Side-chain swaps in a minibinder against Mediator subunit 6

The target was Mediator of RNA polymerase II transcription subunit 6.

Target sequence: MAAVDIRDNLLGISWVDSSWIPILNSGSVLDYFSERSNPFYDRTCNNEVVKMQRLTLEHLNQMVGVEYILLHAQEPILFIIRKQQRQSPTQVIPLADYYIIAGVIYQAPDLGSVINSRVVSVLTFFKH

Starting binder: GRIIRLKREQREIIAIIAGGESQSREELERLYAYVEERLRSASPEDAEVYRNLLAALRAILSQ

Predicted structure:
């Protein structure tokens, strides 16, 4: 658990809980993402506050802080969740995107951080 | 739940998939073919990752 360096190692891992795979859909995927063993989930986020107080996700826009939203869904295979810092009902700062693919969660890297030599190598092959 | 460790090439492929708005359909189709080839020679561990990445590409390309 503590072996993961938050700056680099989250990009080097994925996470899955197979018991959820048969029940994943647009209505359940944020609950899945909130699993306590999911290393991408910040348990201090406002989604936890909303859940513990039995409020709806619409309440997130009334709160300041870290939240997760369902950005895109292509059921049953692909979901994209965005981690963002909310400043007001209309102002957010995106922090990270997560791809959930057949239940497996990956952090999408920032293109700037991925421009190192190895990304250039794959892009060079791909472009030709 | 379990953690799966990713190789650098696999992270690079995820980066291309995540930048999908900036990639043409033809580029994503070429990536699909590339990942299919990688899958053919992959260890069992890597094969799980490559099959999953192919599933993502199929979903995107089917839109």
């Amino acid at each position: 658990m503590a072996a993961v360096d938050i700056r680099d190692n989250l990009l080097g891992i994925s996470w899955v809980d197979s018991s959820w795979i048969p029940i994943l859909n647009s209505g359940s995927v944020l609950d899945y993402f909130s699993e306590r063993s999911n290393p991408f989930y910040d348990r201090t986020c406002n989604n936890e506050v909303v859940k513990m107080q039995r409020l709806t996700l619409e309440h997130l826009n009334q709160m300041v802080g870290v939240e997760y939203i369902l950005l895109h869904a292509q059921e049953p295979i692909l979901f994209i969740i965005r981690k963002q810092q909310r400043q007001s009902p209309t102002q957010v700062i995106p922090l990270a995107d997560y791809y959930i693919i057949a239940g497996v969660i990956y952090q999408a890297p920032d293109l700037g951080s991925v421009i190192n030599s190895r990304v250039v190598s794959v892009l060079t092959f791909f472009k030709h | 739940g379990r953690i799966i460790r990713l190789k650098r090439e696999q992270r690079e492929i995820i980066a291309i998939i995540a930048g999908g708005e900036s990639q043409s359909r033809e580029e994503l189709e070429r990536l699909y073919a590339y990942v299919e080839e990688r899958l053919r020679s992959a260890s069992p561990e890597d094969a799980e990752v490559y099959r999953n990445l192919l599933a993502a590409l199929r979903a995107i390309l089917s839109q």

All structures and binding effects described here were predicted by computation, not measured in a laboratory.

The first variant carried Ile17→Ala, in the binder's first helix, where isoleucine only grazed the target's Tyr99. Predicted affinity was lower. Alanine grazed the same ring, while the binder's Asn52 lost contact with target Val104. The larger side chain may have supported the surrounding packing. The starting design remained the incumbent, the best design so far.

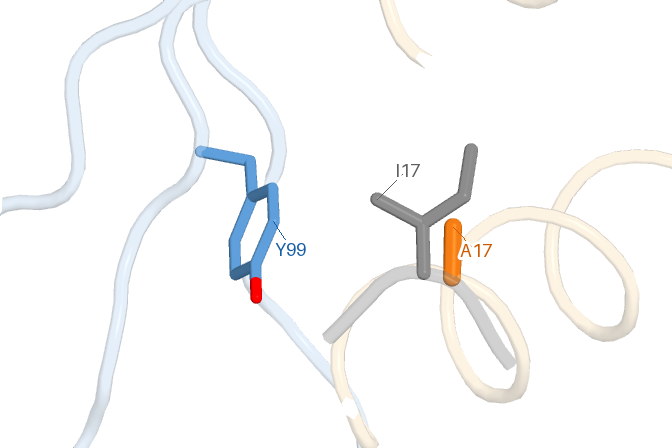
Ile17→Ala beside target Tyr99, with the old side chain gray, the new one orange and target residues blue. In every panel, a dashed line is a polar contact in that particular model; some don't hold up in repeat predictions, and the text doesn't count them.

Ile14→Met changed a residue in the same helix that rested against target Tyr106. The variant had lower predicted affinity. Methionine reached target Ile101 as well as Tyr106, but the binder shifted and its Ala15 left target Pro109. A compact, branched side chain probably seated the helix better than a long, flexible one.

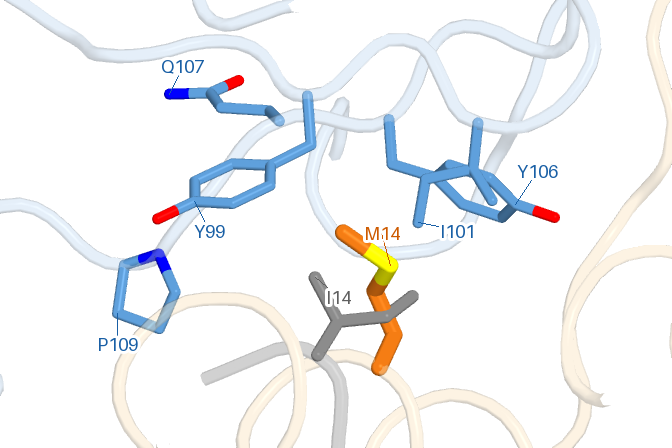
Ile14→Met with target Ile101, Tyr106 and Pro109.

Tyr34→Leu replaced a ring in the second helix that lay against target Phe125. Predicted affinity rose, and the variant became the incumbent. Leucine made no steady contact with the target, so the interface did not explain the gain. Leucine favors helices and may have suited the binder's own fold.

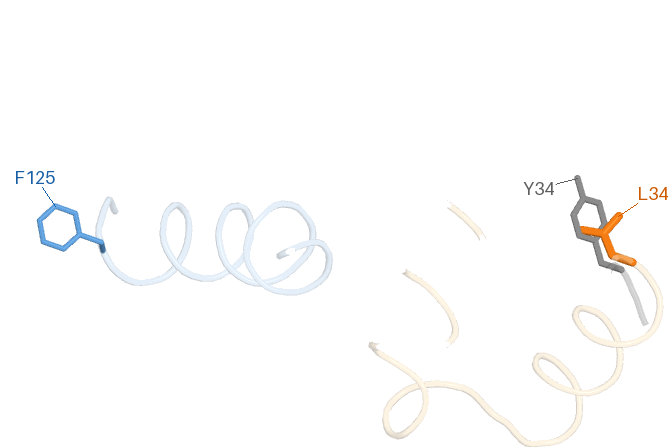
Tyr34→Leu near target Phe125.

Arg8→Pro/Ala15→Val/Ala59→Phe came next. In the first helix, Arg8 had no lasting target contact and Ala15 touched target Pro109. In the third, Ala59 touched target Ile77 and hydrogen-bonded through its backbone to Gln74. Predicted affinity was higher, and all three swaps were carried forward. Pro8 stayed clear of the target, Val15 kept the Pro109 contact, and Phe59 covered Pro76 and Ile77. The binder shifted, losing some contacts but bringing its Ile17 against target Ile101 and its Glu21 into a hydrogen bond with target Gln74. Burying more nonpolar surface plausibly helped, though no single swap could be credited.

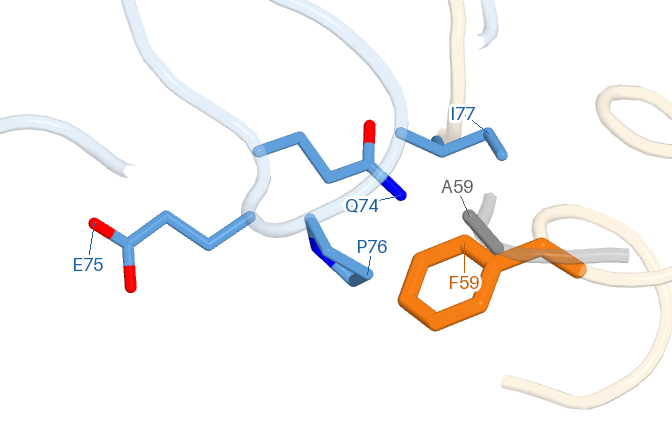
Ala59→Phe with target Gln74, Glu75, Pro76 and Ile77.

In Ile16→Phe/Ser22→His/Glu27→Asp, only the loop residue Ser22 had been touching the target, lightly, at Arg118. Predicted affinity was about the same, and the incumbent stayed. Phe16 met target Val122 and Asp27 brushed Phe126, while His22 made no steady contact and the binder's Glu21 lost its hydrogen bond. These changes may have been minor or may have cancelled.

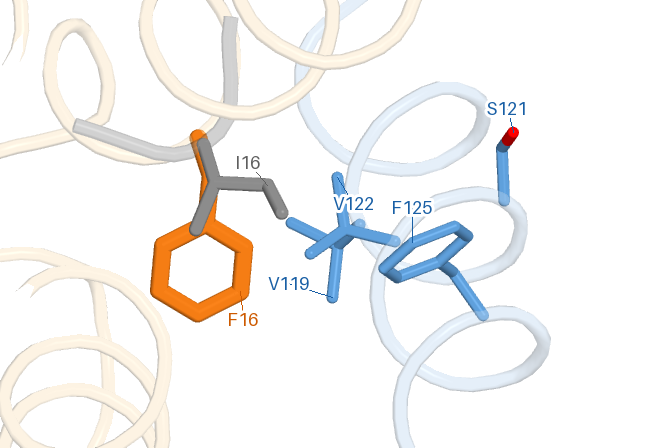
Ile16→Phe with target Val119, Ser121, Val122 and Phe125.

Arg2→Val altered the binder's strand, where arginine lay against target Val16 and paired with it backbone to backbone. Predicted affinity hardly moved, so the swap was not kept. Valine lost the packing but preserved the hydrogen bonding, suggesting that the backbone mattered more here.

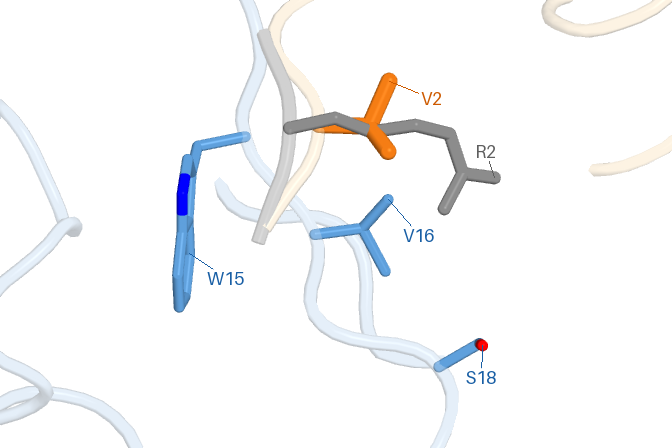
Arg2→Val with target Trp15, Val16 and Ser18.

Arg2→Leu/Arg11→Ala/Asn52→Ala changed that residue along with two others. Arg11 lightly touched target Leu11 and Gly12, while Asn52, in the third helix, lay against target Val104 and hydrogen-bonded to the Ala102 backbone. The incumbent held, as predicted affinity fell sharply. Leu2 still paired with Val16, but Ala11 lost contact and Ala52 met target Ile21 in a shifted complex. The binder's Leu6 also lost its backbone bond to target Gly12. Removing the polar side chains may have unseated the binder, though their effects were not separated.

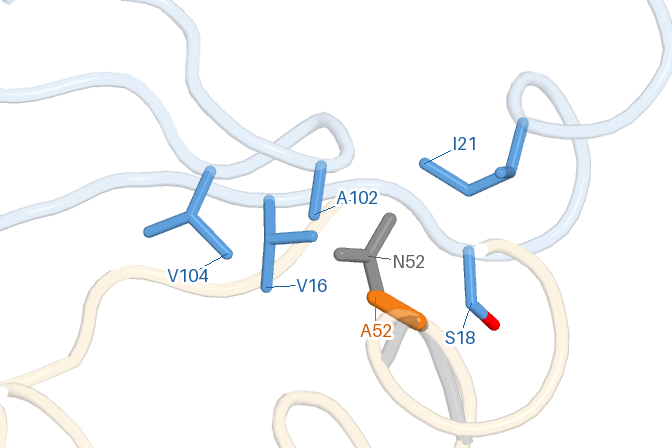
Asn52→Ala, with the old binder laid onto the new pose, near target Ile21, Ala102 and Val104.

Leu31→Phe changed a second-helix residue that had no steady target contact in the incumbent. Predicted affinity was much lower. Phenylalanine made no such contact either, but the binder moved and its Glu21 lost the bond to target Gln74. The effect was presumably indirect, since the contacts did not account for its size.

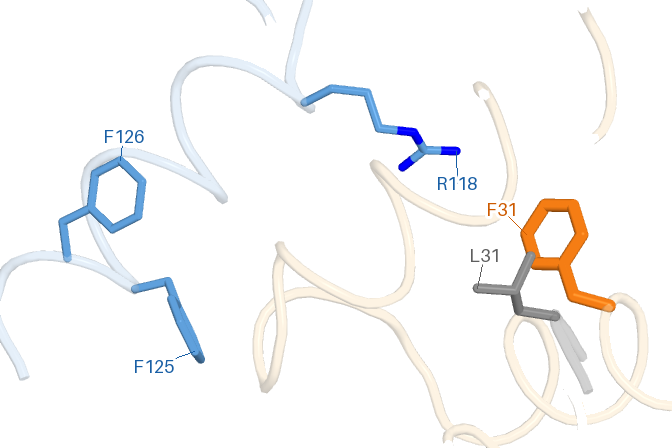
Leu31→Phe near target Arg118, Phe125 and Phe126.

Ile16→Arg put a charge at a first-helix position that made no consistent contact with the target. The result was lower predicted affinity. Arginine found no partner, and the Glu21 bond was again absent. A charge may have been a poor match for the nonpolar target residues nearby, Val122 and Phe125.

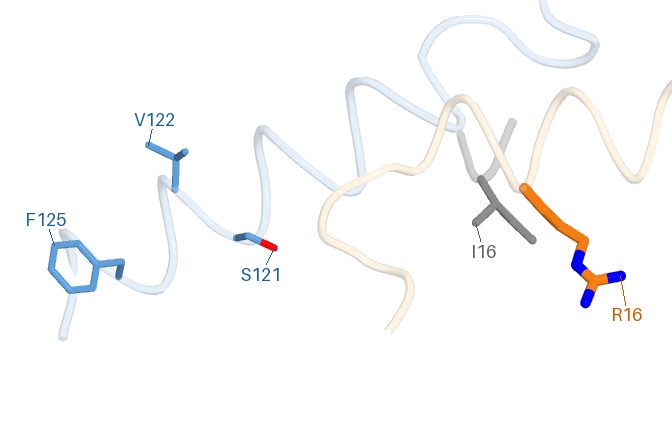
Ile16→Arg near target Ser121, Val122 and Phe125.

Arg2→His/Leu31→Phe combined a swap at the residue paired with target Val16 and one at the residue without steady contacts. Predicted affinity dropped steeply. His2 kept both the pairing and the packing, and Phe31 remained off the target. Because Phe31 alone had caused a large drop, it was the likelier cause.

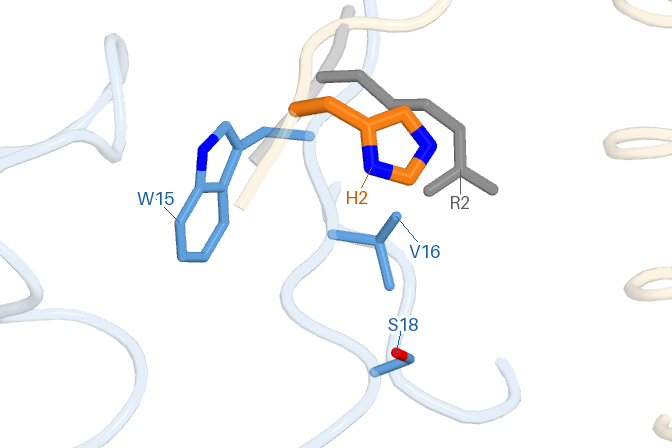
Arg2→His with target Trp15, Val16 and Ser18.

Leu31→Tyr placed a different ring where leucine had no firm hold on the target. Predicted affinity was essentially unchanged, and leucine stayed. Tyrosine also made no steady contact. It differs from phenylalanine only by a hydroxyl group, so bulk alone could not explain the earlier losses. This position may have tolerated a large group better when it was partly polar.

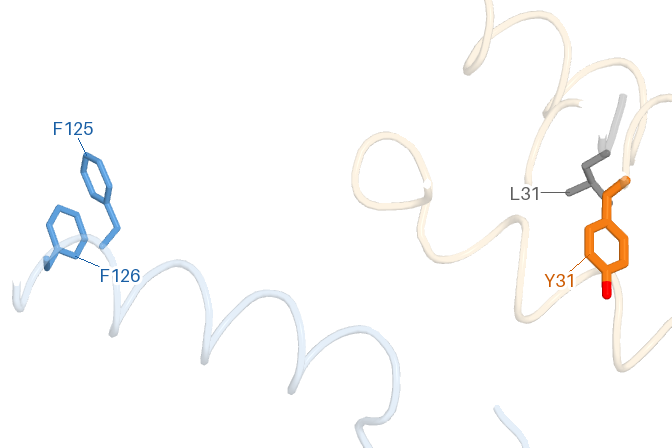
Leu31→Tyr near target Phe125 and Phe126.

Leu6→Phe/Ala56→Ile enlarged two residues. Leu6, in the loop after the strand, bonded backbone to backbone with target Gly12 and nestled among Gly12, Ile13, Ser14 and Tyr106. Ala56, in the third helix, skimmed target Ile77 and Ile101. Predicted affinity was far lower. No reliable bound arrangement emerged, so new contacts could not be assigned. Crowding at either site was a plausible cause.

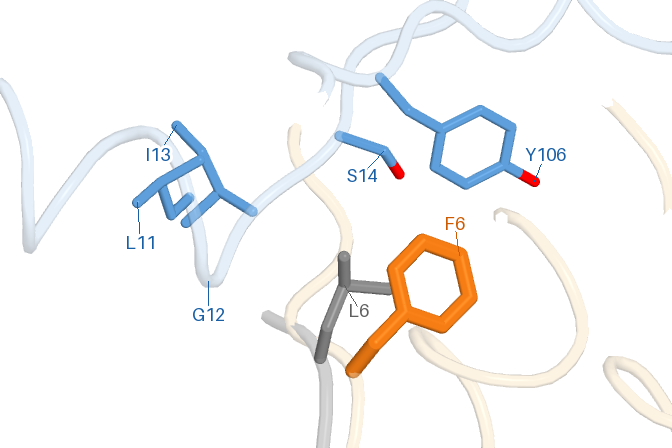
Leu6→Phe with target Leu11, Gly12, Ile13, Ser14 and Tyr106.

Arg2→Ile returned to the strand residue lying along target Val16. The variant matched the incumbent closely in predicted affinity and did not replace it. Like valine, isoleucine kept the backbone pairing without the packing. New contacts from the binder's Glu9 and Ile13 to target Phe126 brought no evident benefit.

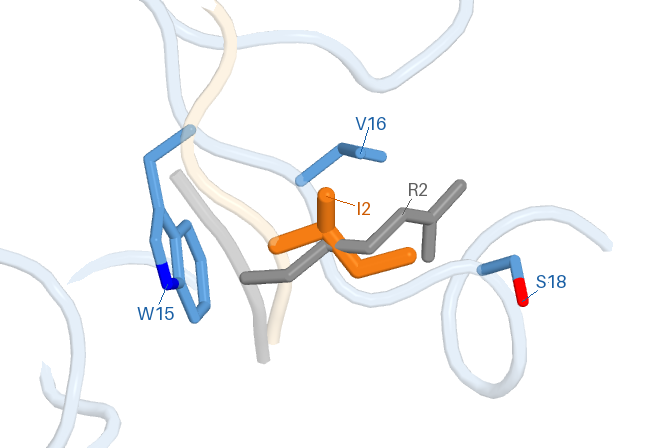
Arg2→Ile with target Trp15, Val16 and Ser18.

Leu6→Phe/Ala56→Leu again changed the leucine beside target Gly12 and Tyr106, and the alanine near target Ile77 and Ile101. A large fall in predicted affinity followed, and the complex could not be modelled with confidence. The shared Phe6 was a suspect, but both variants had also enlarged residue 56, so either site could have lacked room.

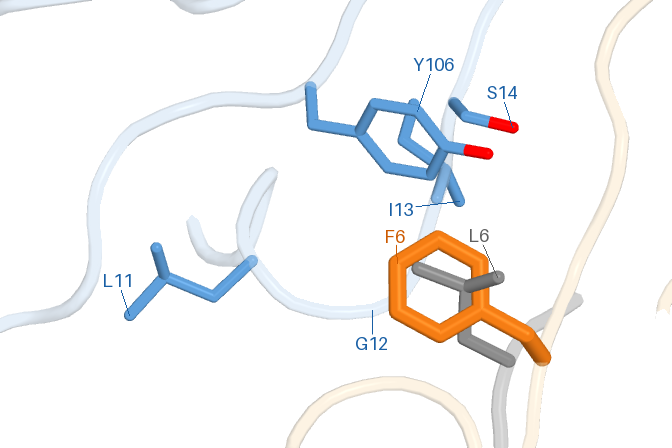
Leu6→Phe among target Leu11, Gly12, Ile13, Ser14 and Tyr106.

Arg2→Tyr/Ile3→Phe/Ile60→Val involved both ends of the binder. Arg2 paired with target Val16, Ile3 rested on target Ile13, and Ile60 just reached target Gln74. Predicted affinity was much lower. Tyr2 kept its predecessor's contacts and Phe3 added target Trp15 and Pro39, but Val60 lost touch and the binder's Asn52 left target Val104. The rings may have been accommodated at the expense of the third helix's fit.

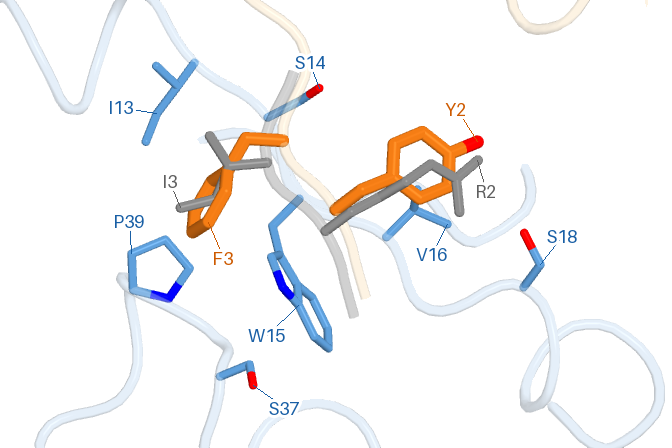
Ile3→Phe and Arg2→Tyr with target Ile13, Trp15, Val16 and Pro39.

Glu27→Leu/Leu31→Gln changed two second-helix residues, neither in steady contact with the target. Predicted affinity was higher, and this variant became the incumbent. Neither new side chain engaged the target, leaving the gain unexplained by contacts. Moving a nonpolar group one turn along the helix may have suited the binder's fold. The Glu21 bond to target Gln74 was lost here too, which argued against blaming it for earlier drops.

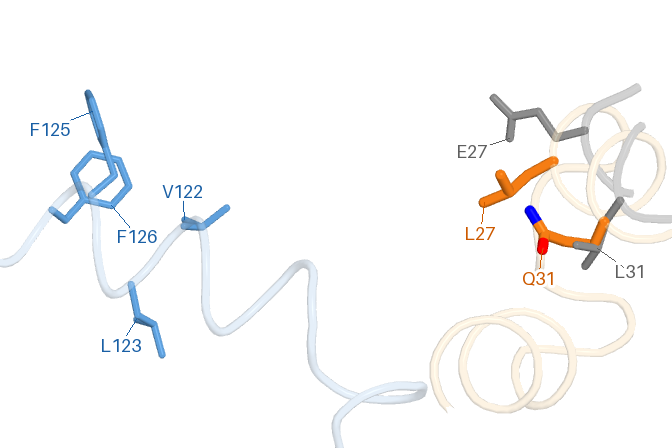
Glu27→Leu and Leu31→Gln near target Val122, Leu123, Phe125 and Phe126.

Ile14→Val shortened the side chain against target Tyr106. There was no clear change in predicted affinity, and isoleucine was retained. Valine preserved the contact, consistent with a site that preferred compact, branched residues to methionine.

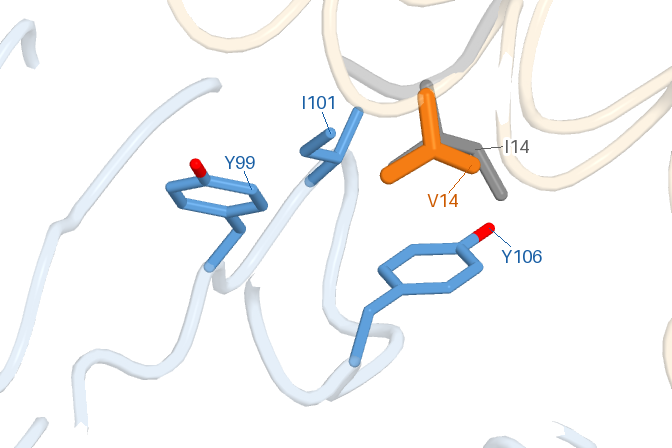
Ile14→Val with target Tyr99, Ile101 and Tyr106.

Gly1→Val added a side chain at the binder's amino terminus, which lightly touched target Trp15, Val16, Asp17 and Ser37. Predicted affinity fell a long way, and no dependable placement of the binder was found. Glycine's small size or flexibility may have been needed for the strand to settle against the target.

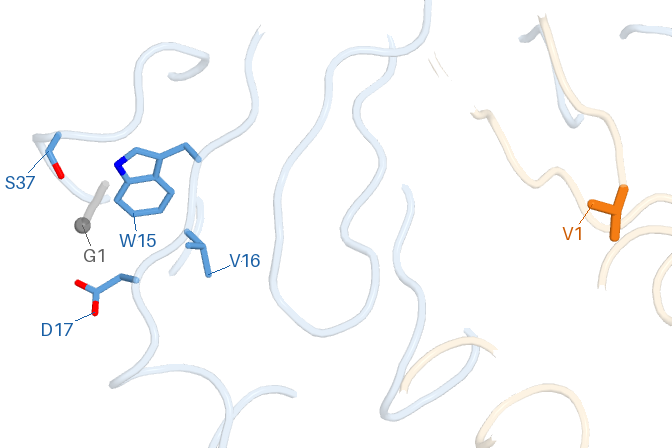
Gly1→Val, with the variant laid onto the earlier design's pose, near target Trp15, Val16, Asp17 and Ser37.

In Gly19→Asn/Asn52→Ser/Ile60→Leu, Gly19 had grazed target Val114, Asn52 had rested against Val104, and Ile60 had brushed Gln74 and Ile77. The variant was far lower in predicted affinity. Asn19 made no steady contact, Ser52 traded Val104 for a hydrogen bond to target Tyr106, and Leu60 only skimmed Gln74. The binder's Glu21 lost a backbone bond to Gln74. Asn52 had now been replaced in two variants with large losses, suggesting that it mattered, although it was never changed alone.

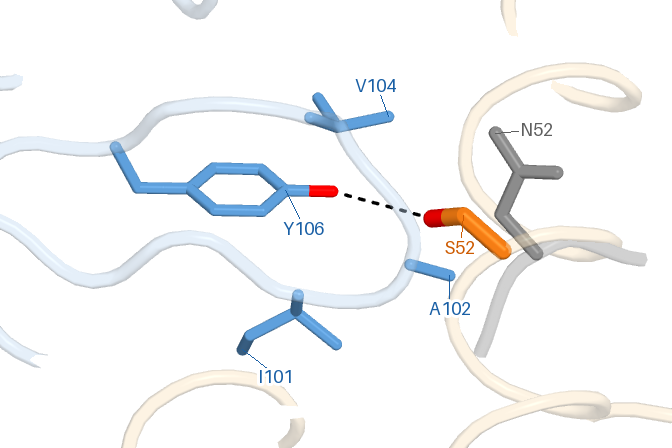
Asn52→Ser with target Ile101, Ala102, Val104 and Tyr106.

The best design overall carried Arg8→Pro/Ala15→Val/Glu27→Leu/Leu31→Gln/Tyr34→Leu/Ala59→Phe. Its predicted affinity was far higher than that of the start, and its interface was modelled with confidence.

Final binder: GRIIRLKPEQREIIVIIAGGESQSRELLERQYALVEERLRSASPEDAEVYRNLLAALRFILSQ

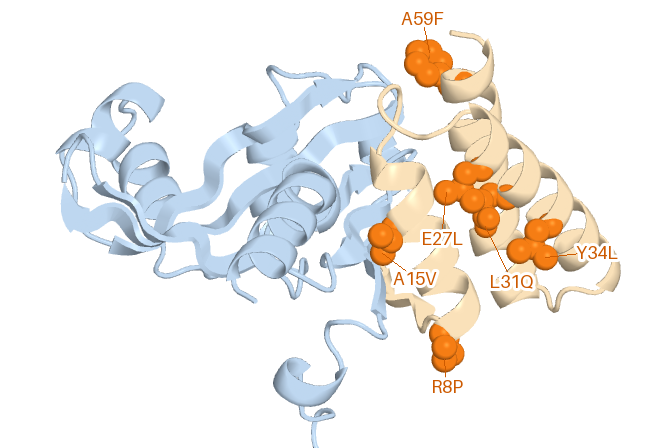
The whole final complex, with the target pale blue, the binder pale orange and the side chains that differ from the start as orange spheres.

The predictions favored a binder whose residues 2, 4 and 6 paired through their backbones with target Val16, Ser14 and Gly12. Position 2 accepted arginine, valine or isoleucine, while Gly1, Ile3 and Leu6 were best left in place. The target's nonpolar surface was matched by isoleucine or valine at binder position 14 against Tyr106, Val15 against Pro109, Ile17 against Ile101, Ala18 against Tyr99 and Phe59 against Pro76 and Ile77. The binder's Asn52 at Val104 and Glu21 at Gln74 supplied polar residues alongside them. In the second helix, the favored set was Leu27, Gln31 and Leu34, although none steadily touched the target.

The predictions disfavored valine at binder position 1, methionine at 14, arginine at 16, alanine at 17 and phenylalanine at 31. They also weighed against enlarging residues 6 and 56 together and, less directly, against replacing Asn52 or putting rings at both 2 and 3. Added contacts did not reliably raise predicted affinity, so the better guide appeared to be preserving the strand pairing and the fit of the helices beside it.